# A helical minibinder against a Spo0A homolog

The starting design was a 91-residue minibinder that lay against a stage 0 sporulation protein A homolog from Bacillota, using helices 1 and 3. Binder F68, L71 and M75 covered a hydrophobic surface around target F21 and L108, flanked by salt bridges from binder D65 to target R109 and binder R78 to target D12.

Target sequence: MDSAKILLVEDDQTIAMGLEFALCQEGYTVTACARISEARQALSSHAFHLAILDINLPDGDGYALCKQIKQASPATSIIFLPVHEEEMSAVMGLELGADDYITKPFRLRELLARVKAVLRRGQSLATNMLQVGPLRLYPDQAKVYRQEEELFLTAMEYRLLLAFMRHPGQVLTRSRLMEALWDVDGAFVEDNTLSVYVRRLREKIGDTDAAQPLIATVRGLGYRMEG

Starting binder: NMLIDVLIFLLERVARMENNLSRGVKYSAREIRERLREFRDAARKMIKKFYKREMSKRDRRIAKDLIFETLDYMMRIRAYLREVEEEERRQ

This is the structural model for those sequences.
Amino acid sequence: MDSAKILLVEDDQTIAMGLEFALCQEGYTVTACARISEARQALSSHAFHLAILDINLPDGDGYALCKQIKQASPATSIIFLPVHEEEMSAVMGLELGADDYITKPFRLRELLARVKAVLRRGQSLATNMLQVGPLRLYPDQAKVYRQEEELFLTAMEYRLLLAFMRHPGQVLTRSRLMEALWDVDGAFVEDNTLSVYVRRLREKIGDTDAAQPLIATVRGLGYRMEG
Amino acid sequence: NMLIDVLIFLLERVARMENNLSRGVKYSAREIRERLREFRDAARKMIKKFYKREMSKRDRRIAKDLIFETLDYMMRIRAYLREVEEEERRQ
Repeated sequence: MDSAKILLVEDDQTIAMGLEFALCQEGYTVTACARISEARQALSSHAFHLAILDINLPDGDGYALCKQIKQASPATSIIFLPVHEEEMSAVMGLELGADDYITKPFRLRELLARVKAVLRRGQSLATNMLQVGPLRLYPDQAKVYRQEEELFLTAMEYRLLLAFMRHPGQVLTRSRLMEALWDVDGAFVEDNTLSVYVRRLREKIGDTDAAQPLIATVRGLGYRMEG
Repeated sequence: NMLIDVLIFLLERVARMENNLSRGVKYSAREIRERLREFRDAARKMIKKFYKREMSKRDRRIAKDLIFETLDYMMRIRAYLREVEEEERRQ
């Protein structure tokens, strides 16, 4: 069976039942846990494509569990369910490796849409190699090559390039790209900072021919990697 | 049947929420109880159709939508009640 496996860690029985039902209706396989200890046992026995984590749990917090999951299984995507946006602001889930967060109270159909989007990105990450033009990226090794030469990128530059190479030909909005950069330094990243990082990335990947750009600016919207 | 099991589970949870509404939410409690009662009535009708083996494909879609809408509503009401309780505790 090729259905995505989802770990759900939520101590509210009504929310957990509803999320499990909604996710199962979409064809996903769900393991629901009410405590971190149960989640750790499930992780020791099974692999998951996605973990949906509450922040406050009876036996600890979801941040600690997220760190454990990312250490043991970097390919597992993470969605947090915070109650307050402040819980997520400066420690942004991207620094912990989280892929999205959905503030309670939420609509189940909105959560399903975000799960689908996150899982689509994770399928691209599971590929041993991503290639766009002269660029090759090996996610398992966090290594990037231009033709035969290894490129050395900062964490922010690598995350930005990875976001582009997972979505070749798609316009990535400025806000979506800012989310990819949010947690690298643990600091708030402003809009004009994005253009600086894109420029630095272009220089390092050799994207200097304006007639044939690897990363194109889409005025008013964001950027697109040409495939 | 997962659909019916979830309806039965939600029926019990809705009843608990109705019984636990505090007097401190007096102005909203009548509207909340009426909405929860509408869910209970609709869920009982669907359970009865299932029991009589009269549940169509359309009925199953309606029941799924009912589950989603009720869960969305219950999450909003729980958040509201939490805020009301926190406000009362500060006083």

All structures and changes in binding described here were computed, and none was measured. A script chose the substitutions, each time modifying the top-ranked binder up to that point, called the working design.

## The hydrophobic face around target F21 and L108

Round 1 combined F9D+I67L+F68W. Binder F9 had rested on target Q13, T14 and M17, I67 on target F21, and F68 among target F21, A22, L108, R109 and L112. The variant ranked far lower, and no reliable placement emerged. Crowding by tryptophan or a charge beside target M17 could have contributed, but there were no dependable contacts to check.

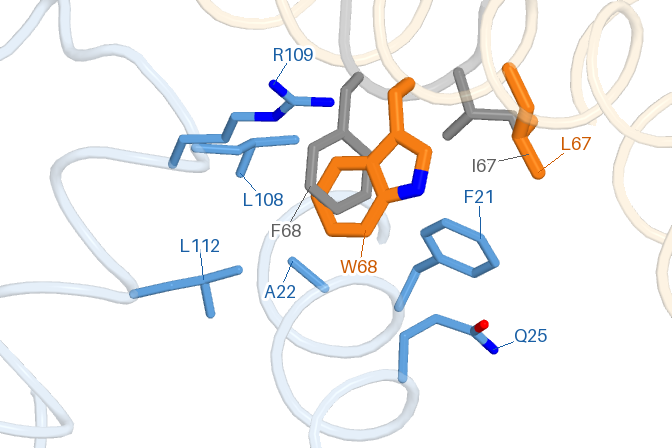
F68W and I67L near target F21, L108 and L112, with old side chains gray, new ones orange and target residues blue. In every panel, a dashed line is a polar contact in that particular model; some don't hold up in repeat predictions, and the text doesn't count them.

Round 2 tried L71I+M75A+A79G, all in helix 3. L71 had touched target G18 and L108, M75 target I15, F106 and L108, and A79 target P105. The predicted effect was strongly negative. I71 kept its predecessor's partners and added target T14, but A75 reached only target F106 and G79 left target P105. Lost hydrophobic coverage and a helix loosened by glycine are plausible causes.

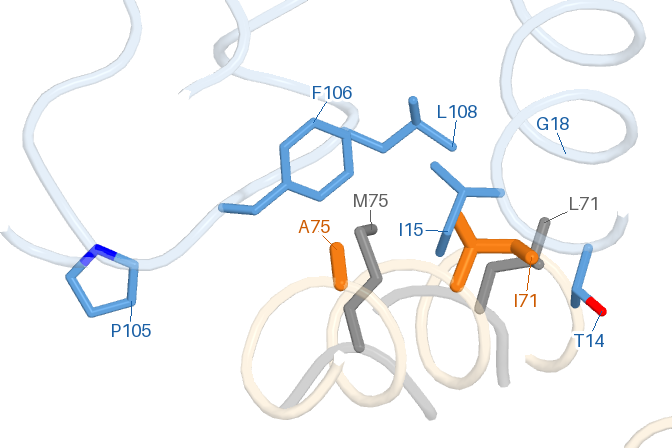
L71I and M75A with target I15, G18, F106 and L108.

In round 3, L10R+L71A replaced a leucine that grazed target T14 and the one lying over target G18 and L108. The ranking hardly moved. R10 found no lasting partner and A71 kept only target L108, but the binder repositioned, bringing I47 and F50 of helix 2 onto target F21. Those contacts may have compensated for the smaller side chain. The starting design remained the working design.

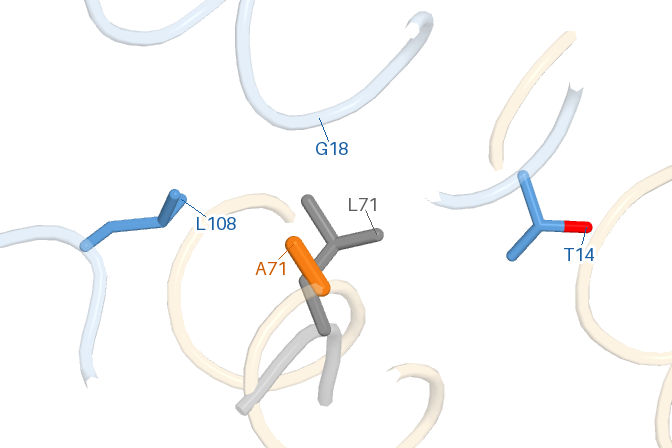
L71A beside target T14, G18 and L108.

## Helix 1 and the target's Q13 to F21 stretch

Round 4 introduced L3A+F9L+M74L. Binder L3 had contacted target F21, F9 target Q13, T14 and M17, and M74 target T14. This combination underperformed in silico. A3 still reached target F21, but L9 lost target Q13, L74 had no persistent contact, and binder R13 traded its hydrogen bond to target Q13 for a salt bridge with target D12. Thinner coverage of this stretch may explain the decline.

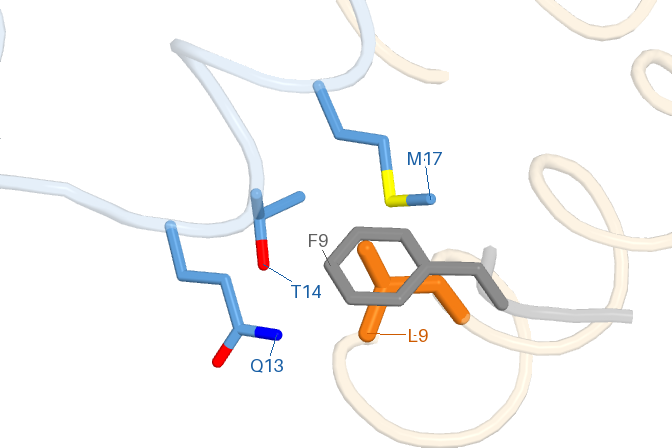
F9L next to target Q13, T14 and M17.

Round 5 paired F9E+M75I, changing the same phenylalanine and the methionine against target I15, F106 and L108. Predicted binding was essentially unchanged, and neither was kept. E9 retained only target M17, while I75 held the methionine's partners and added target P105. A gain at one site might have offset a loss at the other, or both may have mattered little.

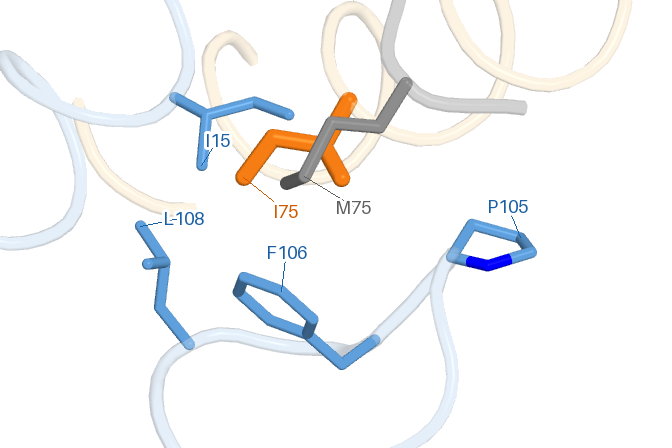
M75I among target I15, P105, F106 and L108.

F9Y+D72S+R76K made up round 6. Besides F9, it altered D72, which touched target R107 and hydrogen-bonded to the backbone of target L108, and R76, which lay on target P105 near the like-charged target R107. It came out far behind in the prediction, with no trustworthy bound structure. Serine may have been too short to preserve the backbone bond, though that could not be separated from the other changes.

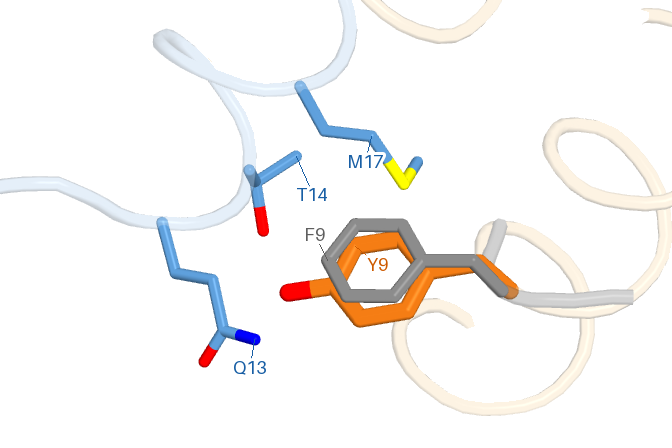
F9Y with target Q13, T14 and M17.

Round 7 put two glutamates into helix 1 with L3E+R13E. L3 had leaned on target F21, and binder R13 had hydrogen-bonded to target Q13. The pair was predicted to improve binding greatly and became the working design. Neither glutamate settled against the target. Instead the binder reoriented: its M2 left target E20, F21 and C24, while R40 of helix 2 met target Q13 and M17 and hydrogen-bonded to target T14. The substitutions probably disfavored the helix 1 face, letting helix 2 take over beside helix 3.

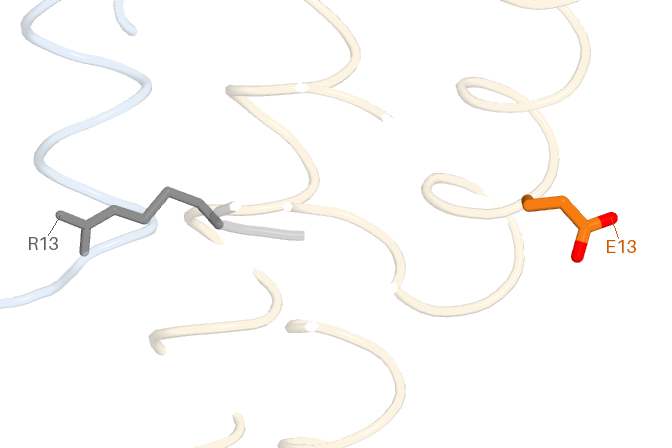
R13E, with the old binder laid onto the new pose and no target residue near enough to be drawn.

## Around target F21, Q25 and T14

Round 8 made I47V+Y51M in helix 2. I47 had spanned target M17 and F21, and Y51 had touched target F21 while hydrogen-bonding to target Q25. The predicted effect was negative. V47 no longer reached target M17, and M51 only brushed target Q25. Valine is shorter and methionine lacks both ring and hydroxyl, so either could have weakened this edge.

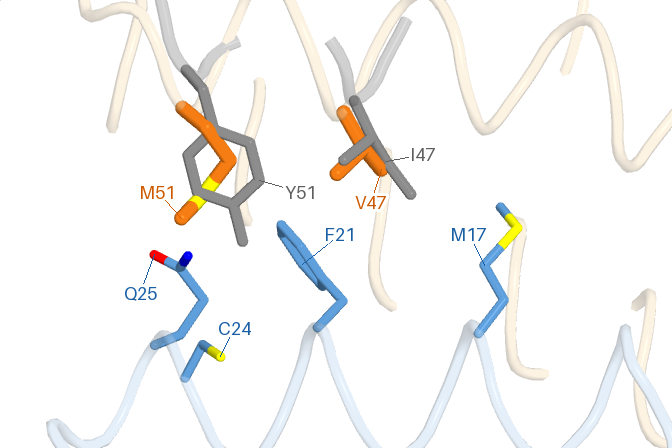
Y51M and I47V near target M17, F21 and Q25.

Round 9 tested F50Y+F68L+R76K. F50 had sat against target F21 and Q25, F68 had bridged from those residues to target L108, R109 and L112, and R76 had skimmed target P105. The variant ranked about level and was not adopted. Y50 added a hydrogen bond to target Q25, whereas L68 kept only target F21 and A22, K76 made no regular contact, and binder D65 lost its salt bridge. The new bond may have balanced these losses.

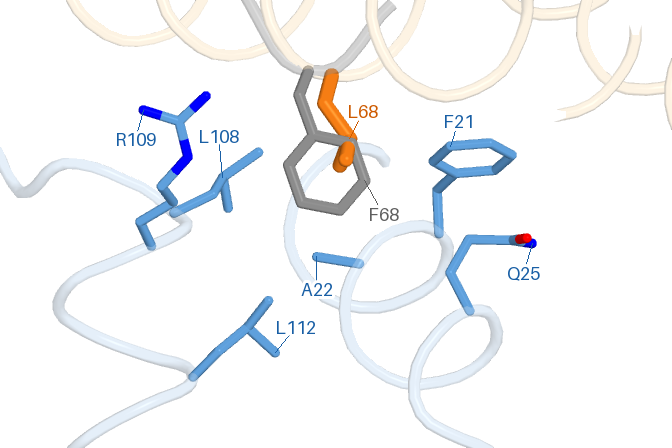
F68L with target F21, A22, L108, R109 and L112.

Round 10 exchanged three arginines through R40K+R76Q+R82Y. R40 had covered target Q13, T14 and M17, hydrogen-bonding to T14; R76 was marginal at target P105; and R82 touched target V83 near target K104. The set was predicted to impair binding severely. K40 kept the same neighbors but moved its hydrogen bond to target Q13, Q76 stayed peripheral, and Y82 still met target V83. The T14 bond may matter, but such modest contact changes do not explain so large a drop.

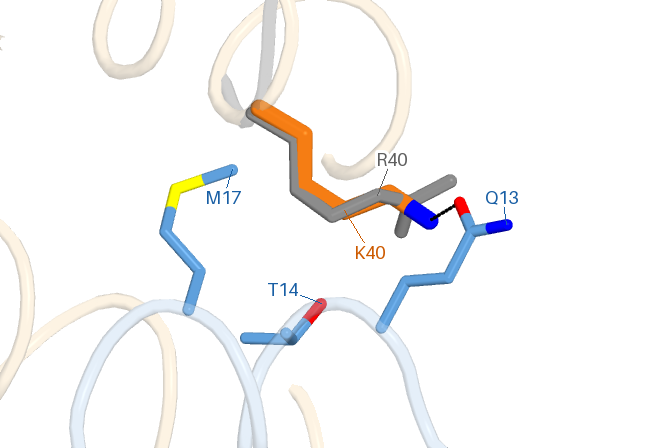
R40K beside target Q13, T14 and M17.

## The middle of helix 3

In round 11, D65P+L71Q replaced the salt-bridge partner of target R109 and a leucine now surrounded by target M17, G18, F21 and L108. The result ranked lower. P65 could form no salt bridge, and Q71 lost target M17 and F21. Proline can distort a helix and an amide is a poor match for hydrophobic neighbors, so both were suspects.

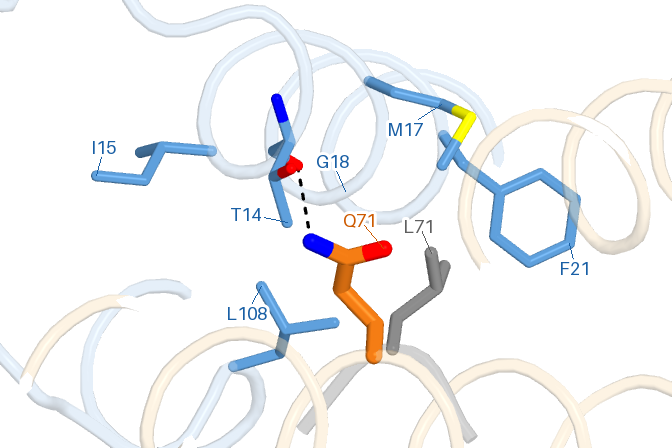
L71Q with target M17, G18, F21 and L108.

Round 12 brought K64S+D72Y. K64 had stretched along target F21 and Q25, while D72 had touched target R107 and L108 and bonded to the latter's backbone. The design came out well behind in the prediction. S64 kept only target F21, and Y72 lay against target F106 and R107 without the backbone bond. Hydrogen bonds from binder R40 and Y51 also vanished. As in round 6, losing a carboxylate suited to accepting a backbone hydrogen bond may have been costly.

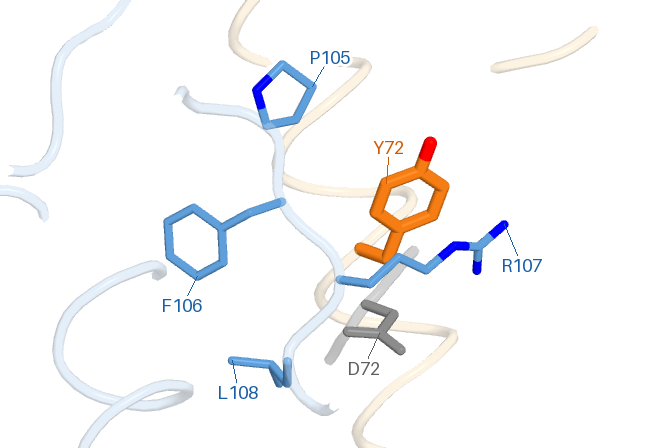
D72Y near target F106, R107 and L108.

Round 13 used L36N+L71Q, pairing the same central substitution with one at a leucine that just reached target T14. It underperformed heavily in silico. N36 remained marginal. Q71 hydrogen-bonded to the backbone of target T14 and I15 but again lost target M17 and F21, and binder R40 lost its bond to target T14. Both glutamine variants ranked lower, suggesting that position 71 prefers a nonpolar side chain even when polar partners are available.

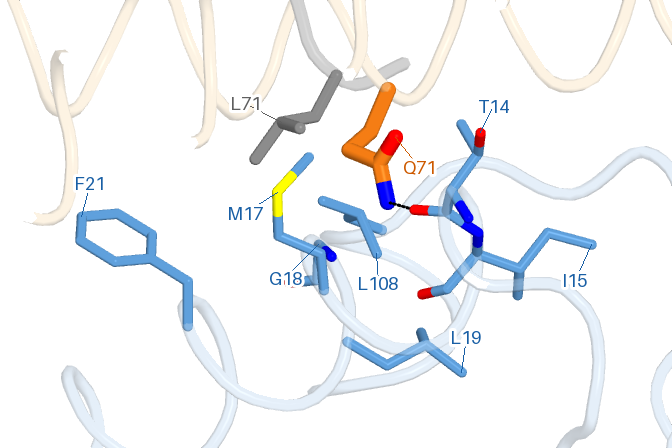
L71Q with target T14, I15, M17, F21 and L108.

F68Q+R82E followed in round 14, changing the ring between target F21 and L112 and the arginine near target V83 and K104. The predicted effect was large and negative. The binder shifted, Q68 retained only target L108, and E82 formed no lasting contact despite the nearby lysine. Since leucine had been tolerated at 68 in round 9, lost hydrophobic character is a likelier cause than lost aromaticity, although R82E may have contributed.

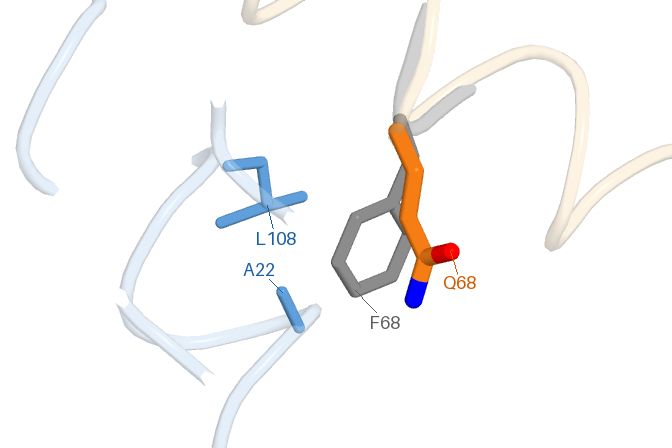
F68Q near target A22 and L108, with the old binder laid onto the new pose.

## The rim of the interface

Round 15 tried L11N+K64T. L11 had no regular target partner, and K64 lay along target F21 and Q25. There was no appreciable predicted change, so the working design stayed. N11 remained out of contact, T64 kept only target Q25, and nearby helix 2 contacts rearranged. Lysine thus seemed dispensable at 64, which points toward D72Y as the larger problem in round 12.

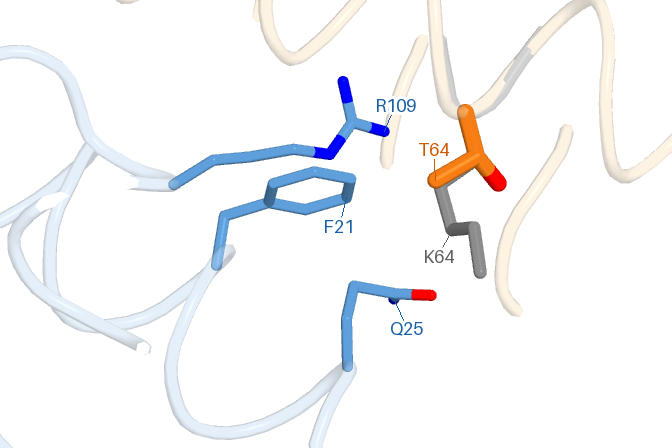
K64T beside target F21, Q25 and R109.

Round 16 combined F50Y+M75I+R78S. F50 had contacted target F21 and Q25, M75 target F106 and L108, and R78 had formed a salt bridge with target D12. The variant outperformed the working design in silico and replaced it. Y50 added a hydrogen bond to target Q25, I75 touched target I15, P105 and L108, and S78 settled against target T14. Binder R82 now paired with target D12, perhaps making R78 expendable. F50Y and M75I had each appeared in neutral combinations, so no single substitution can take the credit.

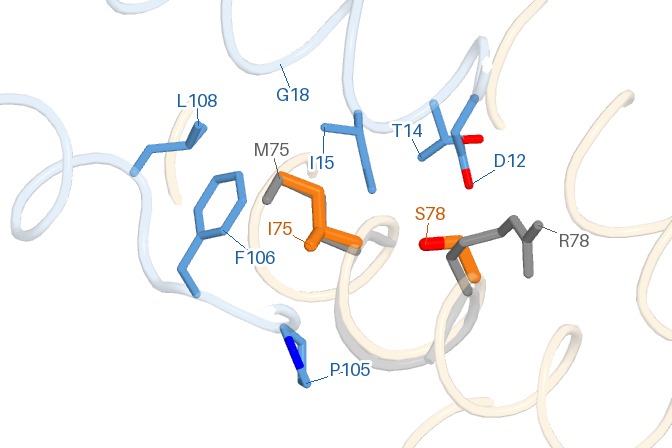
M75I and R78S among target D12, T14, I15, P105 and L108.

## What the target wants from a binder

The best design overall carried L3E+R13E+F50Y+M75I+R78S. It ranked far above the start, with a confidently predicted interface.

Final binder: NMEIDVLIFLLEEVARMENNLSRGVKYSAREIRERLREFRDAARKMIKKYYKREMSKRDRRIAKDLIFETLDYMIRISAYLREVEEEERRQ

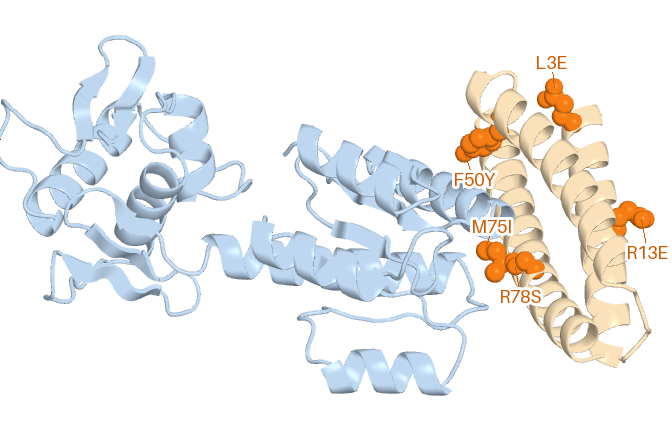
The whole final complex, with the target pale blue, the binder pale orange and side chains that differ from the start as orange spheres.

The predictions favor a binder presenting helices 2 and 3, with a hydrophobic center: F68 between target F21 and L112, L71 over target G18 and L108, I75 against target I15 and P105, and I47 on target F21. Around it, they favor well-placed polar groups: binder R40 bonding to target T14, Y50 and Y51 to target Q25, and D72 to the backbone of target L108. Salt bridges from binder D65 and R82 complete the modelled rim, though the former was lost in one neutral variant.

The predictions argue against glutamine at binder positions 68 and 71, replacing D72, trimming I47 and Y51 together, and glycine or proline in helix 3. Positions 11 and 64 appeared more forgiving. Because every substitution came with others, these preferences remain inferences about computed binding.